Biochemist: The target is a bacterial protein of the Tir chaperone family: MVRHPEAPMENPKIAQVNNFIRQFSEQLGIPLRPVDESGFTYIARGSATLGINVFPEQNVLIFLAFIMDLPEKKQLPLFSKLLELNLLKTKDGAFAVDFTEKKIYLRALRGLEGLDYPEFVDLVRTLSEVADEWDDKLKAEFPS

The starting binder is a nanobody, numbered sequentially along its chain: EVQLVESGGGLVQAGGSLRLSCVASGITSFSLRVAWYRQPPGNERDWVATIFTDLGNYADSVKGRFTVSRDNAKNTLYLQMNSLEPEDTATYYCWDNLRDIWGQGTLVTVSS

Predicted complex (target, then binder):
């Protein structure tokens, strides 16, 4: 009988992040989705959904959370608010506007080199908290 | 409603190039994370490439030959295919991951 010691080779960077996700799932006691073949997963906690995107060739991890649709009115006051929040409240992340899709996201980029499990969990928790706090506040202040 | 329409397929000689386009209608358009898949004749769909913002991930079989890109002003996703091989013969589909919407596909045939 022949063993398959090299059954489907997972990219080392995907494996790194999947190892973090597995550890986090064990800590939480709930199943979490692994990173798929294209480098994507998400973590849904309460009302917040944090996308996690792995780019092995660039050696980076990008977190993305949807905040709100871009409203038709009061865009200058909104953008001013977002810039202020980026300085004061978003720590490792930043709000960003996608003018093509007309959406506002919270985004963070982290290099994979030297990233360990505690840092990964801290990013997930911090970004989820910022997204959860500000999605409703921004929508209430700047309604569609 | 949101629809995805691929174009640019056709018959090409081995070693040739093609550029596929995927146009989203319905204006709210592509999510930030969009992909190309292909289905060779008689086979299942295989992942080809994914683009997230301006960053691409590629299947090993196409790395260095294919480039995925997007033109936000035109709401269009592109797949530039160079150094085509007969094994690249397939129907190519674009997929908006968030909306779980597929295009109708465009056939690429690479002849020897």
């Amino acid at each position: 009988m022949v063993r398959h010691p090299e059954a489907p080779m997972e990219n080392p960077k995907i494996a790194q992040v999947n190892n973090f996700i597995r550890q986090f799932s064990e800590q939480l006691g709930i199943p979490l989705r692994p990173v798929d073949e294209s480098g994507f997963t998400y973590i849904a906690r309460g009302s917040a959904t944090l996308g996690i995107n792995v780019f092995p060739e660039q050696n980076v991890l990008i977190f993305l959370a949807f905040i709100m649709d871009l409203p038709e009115k009061k865009q200058l006051p909104l953008f001013s608010k977002l810039l202020e929040l980026n300085l004061l409240k978003t720590k490792d992340g930043a709000f960003a506007v996608d003018f093509t899709e007309k959406k506002i996201y919270l985004r963070a980029l982290r290099g994979l080199e030297g990233l360990d499990y505690p840092e990964f969990v801290d990013l997930v928790r911090t970004l989820s908290e910022v997204a959860d706090e500000w999605d409703d506040k921004l929508k209430a202040e700047f309604p569609s | 409603e949101v629809q995805l329409v691929e174009s640019g397929g056709g018959l090409v000689q081995a070693g040739g190039s093609l550029r596929l386009s995927c146009v989203a209608s319905g204006i709210t358009s592509f999510s930030l994370r969009v992909a190309w898949y292909r289905q060779p004749p008689g086979n299942e769909r295989d992942w080809v490439a994914t683009i997230f913002t301006d960053l691409g991930n590629y299947a090993d079989s196409v790395k260095g030959r294919f480039t995925v890109s997007r033109d936000n002003a035109k709401n269009t996703l592109y797949l530039q295919m160079n150094s085509l091989e007969p094994e690249d013969t397939a129907t190519y589909y674009c997929w908006d991951n968030l909306r779980d919407i597929w295009g109708q596909g465009t056939l690429v045939t690479v002849s020897s």

Where do they meet?

Structural biologist: On target strands carrying Phe40, Asn53, Phe55, Ile62, Leu64, Asp98 and Tyr105, and on loops carrying Ser38, Glu57, Gln58, Thr100 and Glu101. Every structure and binding outcome here is a prediction, with no measured affinity behind it.

Biochemist: Could the first trial, F30N, cost the binder some of its grip?

Structural biologist: Yes, the predicted grip loosens. Phe30 in CDR1 only grazes the target's Glu101, yet with asparagine there is no reliable binding position. So faint a contact doesn't explain the loss; perhaps the ring supports the loop's shape.

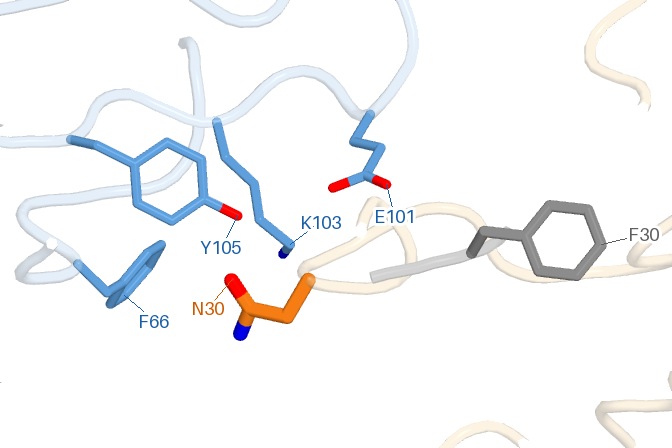
F30N laid onto the earlier pose near target Glu101 and Tyr105, with the old side chain gray, the new one orange and target residues blue. The close-ups each come from a single predicted structure, whose polar contacts are dashed; the text counts only contacts that most of the models share.

Biochemist: Tell me plainly whether F30L with F52W helps or harms binding.

Structural biologist: It harms predicted binding. Phe52 in CDR2 rests against the target's Asn53, Phe55, Ile62 and Leu64, and the variant has no dependable pose. Tryptophan may be too bulky there, but the loss of Phe30 could also be responsible.

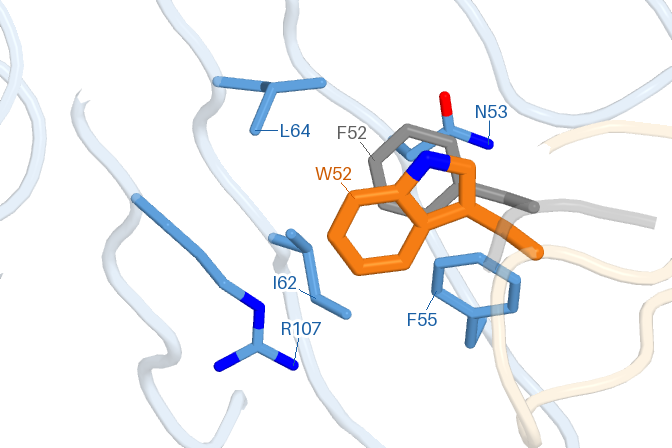
F52W with target Asn53, Phe55, Ile62 and Leu64.

Biochemist: Is F52R deleterious to binding?

Structural biologist: Yes, it is predicted to be, and the placement is again uncertain. Arginine brings a charge to the mostly hydrophobic patch that Phe52 covers, where shedding water is probably costly.

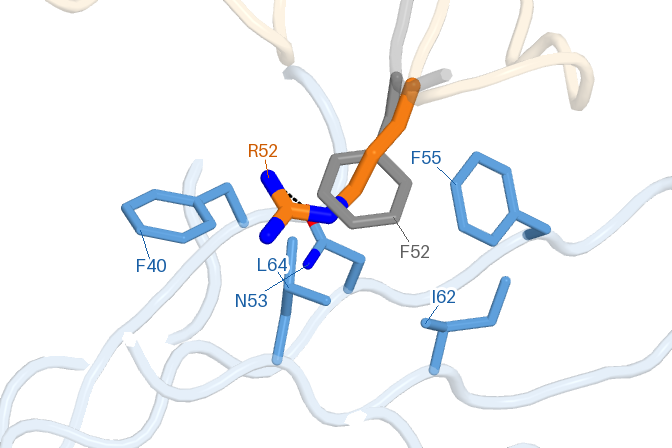
F52R with target Phe55, Ile62 and Leu64.

Biochemist: Does binding get worse or better with S29D?

Structural biologist: Worse, most likely. Ser29 in CDR1 brushes the target's Thr100 and Glu101, while the aspartate variant cannot be placed reliably. Repulsion from Glu101 is a plausible cause.

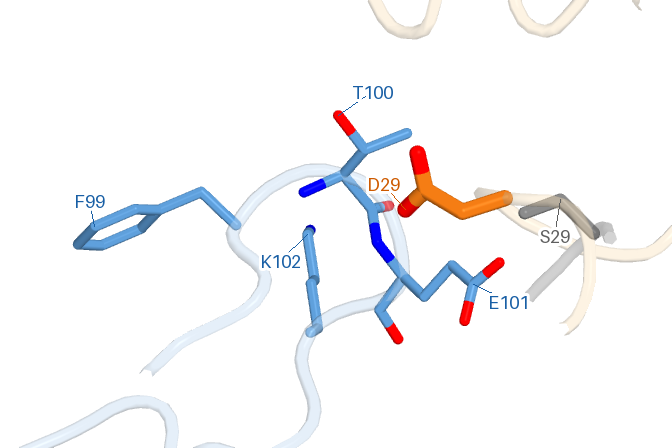
S29D laid onto the earlier pose near target Thr100 and Glu101.

Biochemist: Could F52K weaken the binder's hold?

Structural biologist: Yes, the modelled hold weakens. Phe52's hydrophobic contacts give way to an uncertain pose, as with arginine, which suggests this patch dislikes positive charge. The starting design remains the running best.

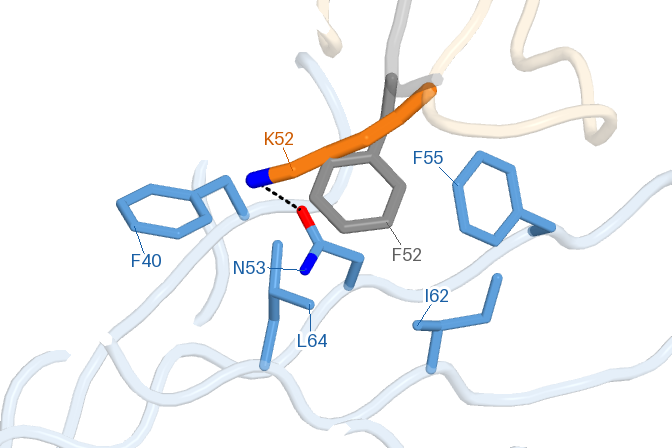
F52K with target Phe55, Ile62 and Leu64.

Biochemist: Does G56T help or harm?

Structural biologist: It helps predicted binding greatly. Gly56 in CDR2 hardly reaches the target's Phe55 and Gln58, whereas Thr56 forms a backbone hydrogen bond with Gln58. The binder's Asn57 loses its bond to the backbone of target Val54, but threonine, being less flexible than glycine, may steady the loop. This becomes the running best.

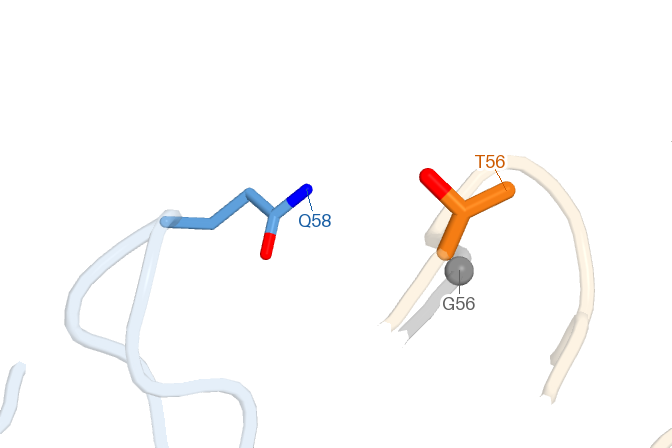
G56T with target Gln58.

Biochemist: Is N97H detrimental?

Structural biologist: No, it is predicted to be advantageous. Asn97 in CDR3 only skims the target's Phe40, while histidine settles against it, probably because a flat ring suits an aromatic neighbour. His97 joins Thr56 in the running best.

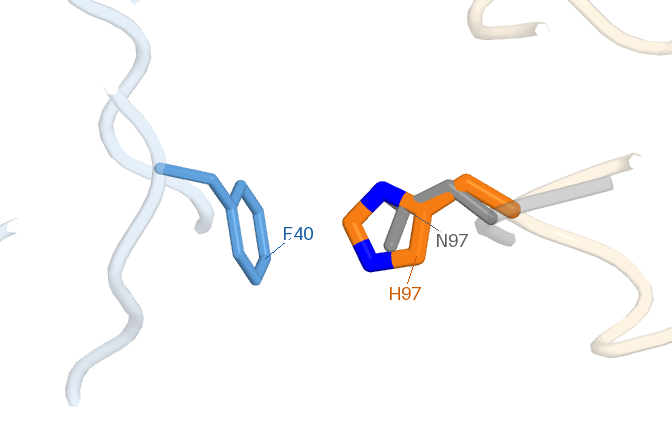
N97H with target Phe40.

Biochemist: Can you tell me whether binding gets worse or better with R33W?

Structural biologist: Worse, in the prediction. Arg33 in CDR1 lies against the target's Phe40 and hydrogen-bonds to Asn53 and to Ser38, including its backbone. Tryptophan touches Phe40, Asn53 and Leu64 but makes none of those bonds. Nearby packing is reshuffled, with the binder's Leu32 losing Leu64 and Leu98 gaining it. Extra hydrophobic surface apparently cannot replace the polar network, so Arg33 stays.

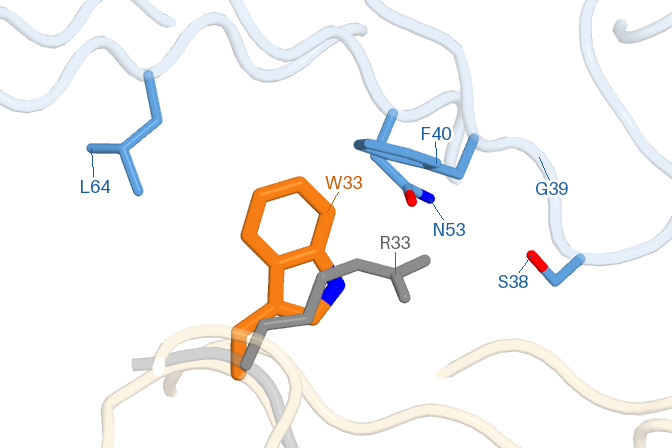
R33W with target Ser38, Phe40, Asn53 and Leu64.

Biochemist: Could F52L with R99K loosen the grip?

Structural biologist: No, the computed grip tightens. Leu52 keeps the target's Asn53, Phe55 and Ile62, giving up Leu64. In CDR3, Lys99 retains Arg99's salt bridge to target Glu101, with less packing. The binder's Leu32 gains target Asp98, while its Thr28 loses a hydrogen bond to the backbone of target Thr100. These contacts don't clearly explain the gain, and neither substitution can be credited alone. Both enter the running best.

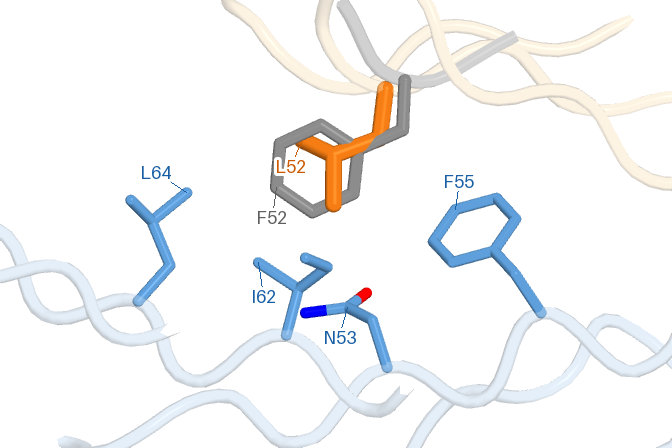
F52L with target Asn53, Phe55, Ile62 and Leu64.

Biochemist: Tell me plainly whether L32F with L98F helps or harms.

Structural biologist: It harms predicted binding badly. In CDR1, Phe32 meets the same target residues as leucine: Leu64, Asp98 and Tyr105. In CDR3, Phe98 largely loses the contact Leu98 has with Tyr105. The binder's Arg33 also loses its bond to the Ser38 backbone, and Leu52 leaves Ile62. The rings may crowd the interface, though either could be to blame. Both leucines stay.

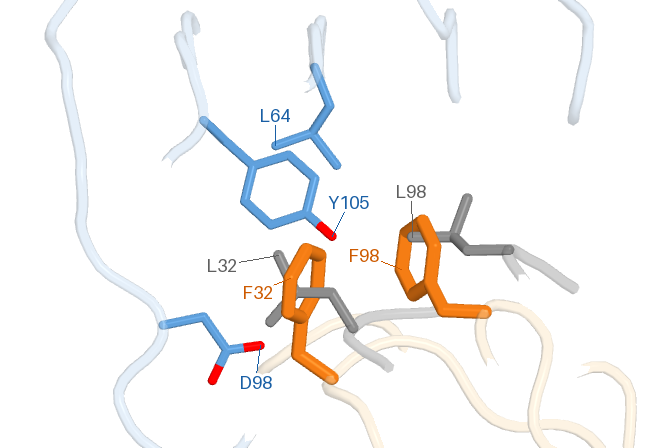
L32F and L98F with target Leu64, Asp98 and Tyr105.

Biochemist: Is L52M deleterious?

Structural biologist: No, it is predicted to be about neutral. Methionine keeps leucine's contacts and adds the target's Leu64, but other contacts lapse, including the backbone bond between the binder's Thr56 and target Gln58. Either medium-sized hydrophobic side chain seems to fit, and the running best keeps Leu52.

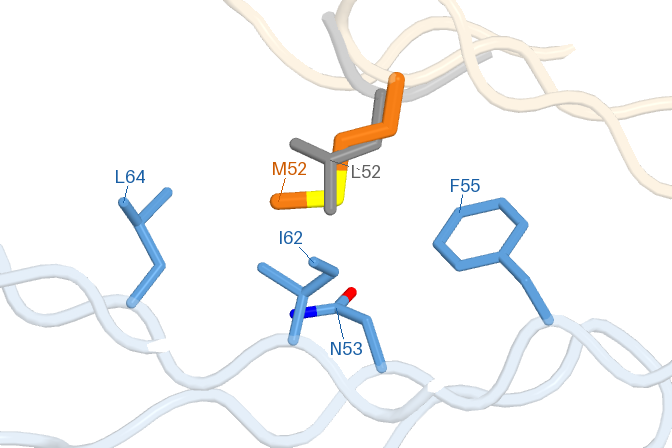
L52M with target Asn53, Phe55, Ile62 and Leu64.

Biochemist: Is binding worse or better with S29L and L32G together?

Structural biologist: Much worse, most likely. Ser29 now nestles against the target's Thr100, which Leu29 scarcely touches. Gly32 has no lasting contact, leaving Leu64, Asp98 and Tyr105 without leucine's cover. That lost packing is a plausible cause, but the trial doesn't separate the substitutions.

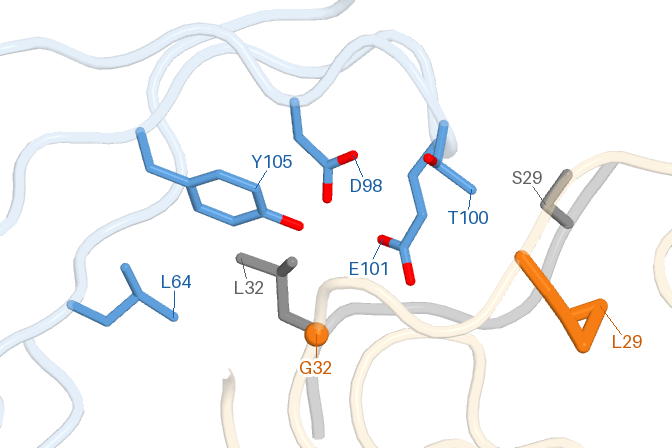
S29L and L32G with target Leu64, Asp98, Thr100 and Tyr105.

Biochemist: Could L32R cost the binder some of its grip?

Structural biologist: Yes, the predicted grip loosens sharply. Arginine forms a salt bridge with the target's Asp98 but abandons Leu64 and Tyr105. With just one substitution, this is clearer evidence that leucine's hydrophobic fit is worth more here than a charge pair.

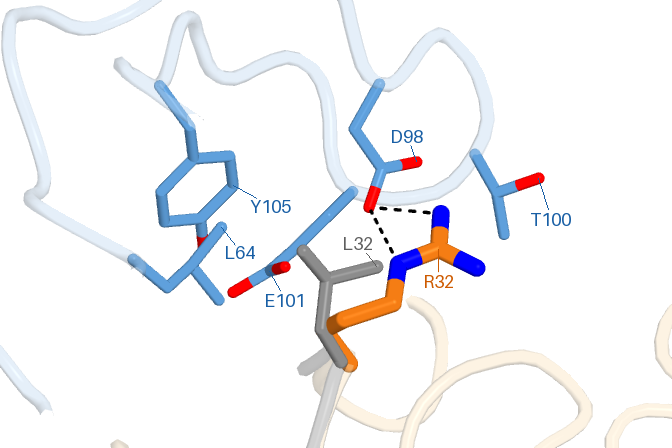
L32R with target Leu64, Asp98 and Tyr105.

Biochemist: Does H97R help or harm?

Structural biologist: It harms binding heavily in the model. His97 no longer has a consistent target contact in the running best. Arginine reaches the target's Phe40, hydrogen-bonds to Ser38 and forms a salt bridge with Asp36. But the binder moves on the target, its Arg33 loses the Ser38 backbone bond, and its Ser29 leaves Thr100. The new contacts seem to come at the expense of the existing fit.

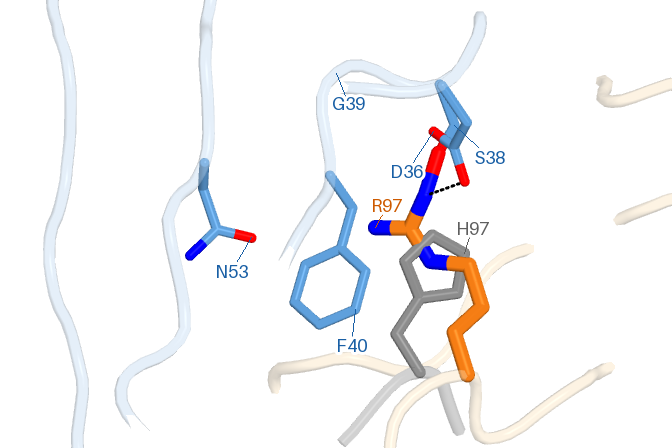
H97R with target Asp36, Ser38 and Phe40, the old binder laid onto the new pose.

Biochemist: Is S31Y with N57Q detrimental?

Structural biologist: Yes, severely so by prediction. In CDR1, Ser31 only brushes the target's Glu101, while tyrosine presses against both Asp98 and Glu101. In CDR2, Gln57 trades Asn57's contact with target Phe55 and its bond to the Ser38 backbone for contact with Pro56. The binder's Lys99 also loses its salt bridge. Either larger side chain could be disrupting the fit, and neither is kept.

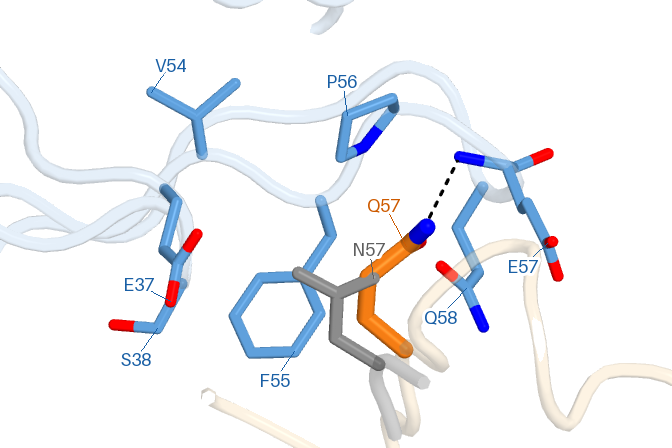
N57Q with target Ser38, Phe55 and Pro56.

Biochemist: Does binding get worse or better with K99Q?

Structural biologist: Most likely neither. Glutamine gives up Lys99's salt bridge and only grazes the target's Glu101, while the binder's Ser29 gains a hydrogen bond to the backbone of target Thr100. The bridge may contribute little, or the new bond may compensate. Lys99 stays.

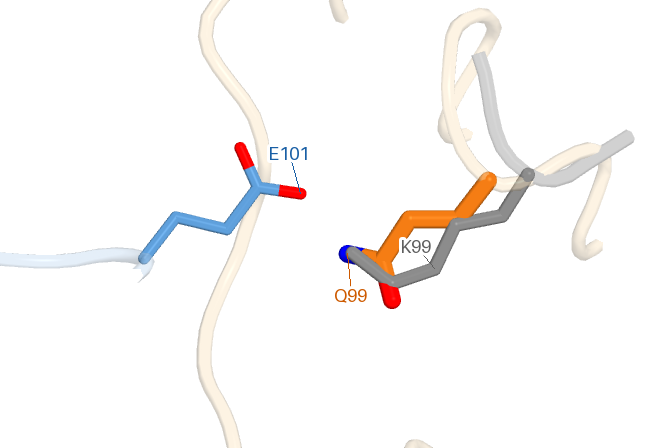
K99Q with target Glu101.

Biochemist: Which design is best overall?

Structural biologist: The one carrying F52L, G56T, N97H and R99K. It is predicted to bind far better than the start, with a confidently modelled interface. Its sequence is: EVQLVESGGGLVQAGGSLRLSCVASGITSFSLRVAWYRQPPGNERDWVATILTDLTNYADSVKGRFTVSRDNAKNTLYLQMNSLEPEDTATYYCWDHLKDIWGQGTLVTVSS

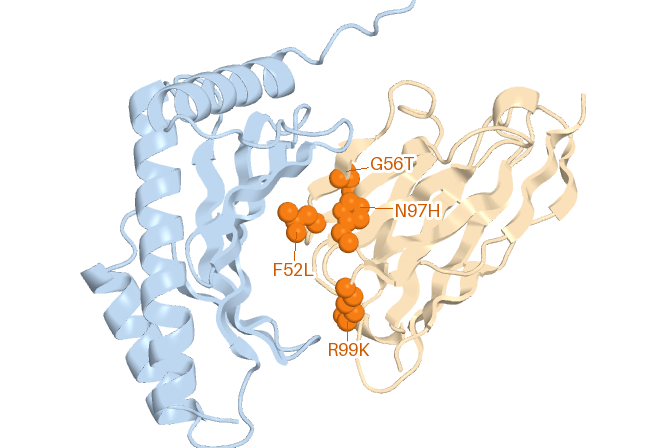
The whole final complex, with the target pale blue, the binder pale orange and the side chains that differ from the start as orange spheres.

Biochemist: So what does this target want from a binder?

Structural biologist: The predictions favor moderate hydrophobic side chains over its strands: leucine or methionine at binder position 52 against target Phe55 and Ile62, Leu32 against Leu64 and Tyr105, and Leu98 beside Tyr105. Around these they favor hydrogen bonds, from the binder's Arg33 to target Ser38 and Asn53, from Asn57 to the Ser38 backbone, and between Thr56 and Gln58. Thr56 brings the largest predicted gain. Histidine is preferred at 97, although its Phe40 contact doesn't persist, and position 99 accepts lysine or glutamine.

They also favor keeping Phe30 and a small, uncharged Ser29, and avoiding positive charge at 32, 52 and 97 or tryptophan at 33. Enlarging 32 and 98 together, or 31 and 57 together, is disfavored too. In these models, a new salt bridge does not make up for disturbing the packing and hydrogen bonds already in place.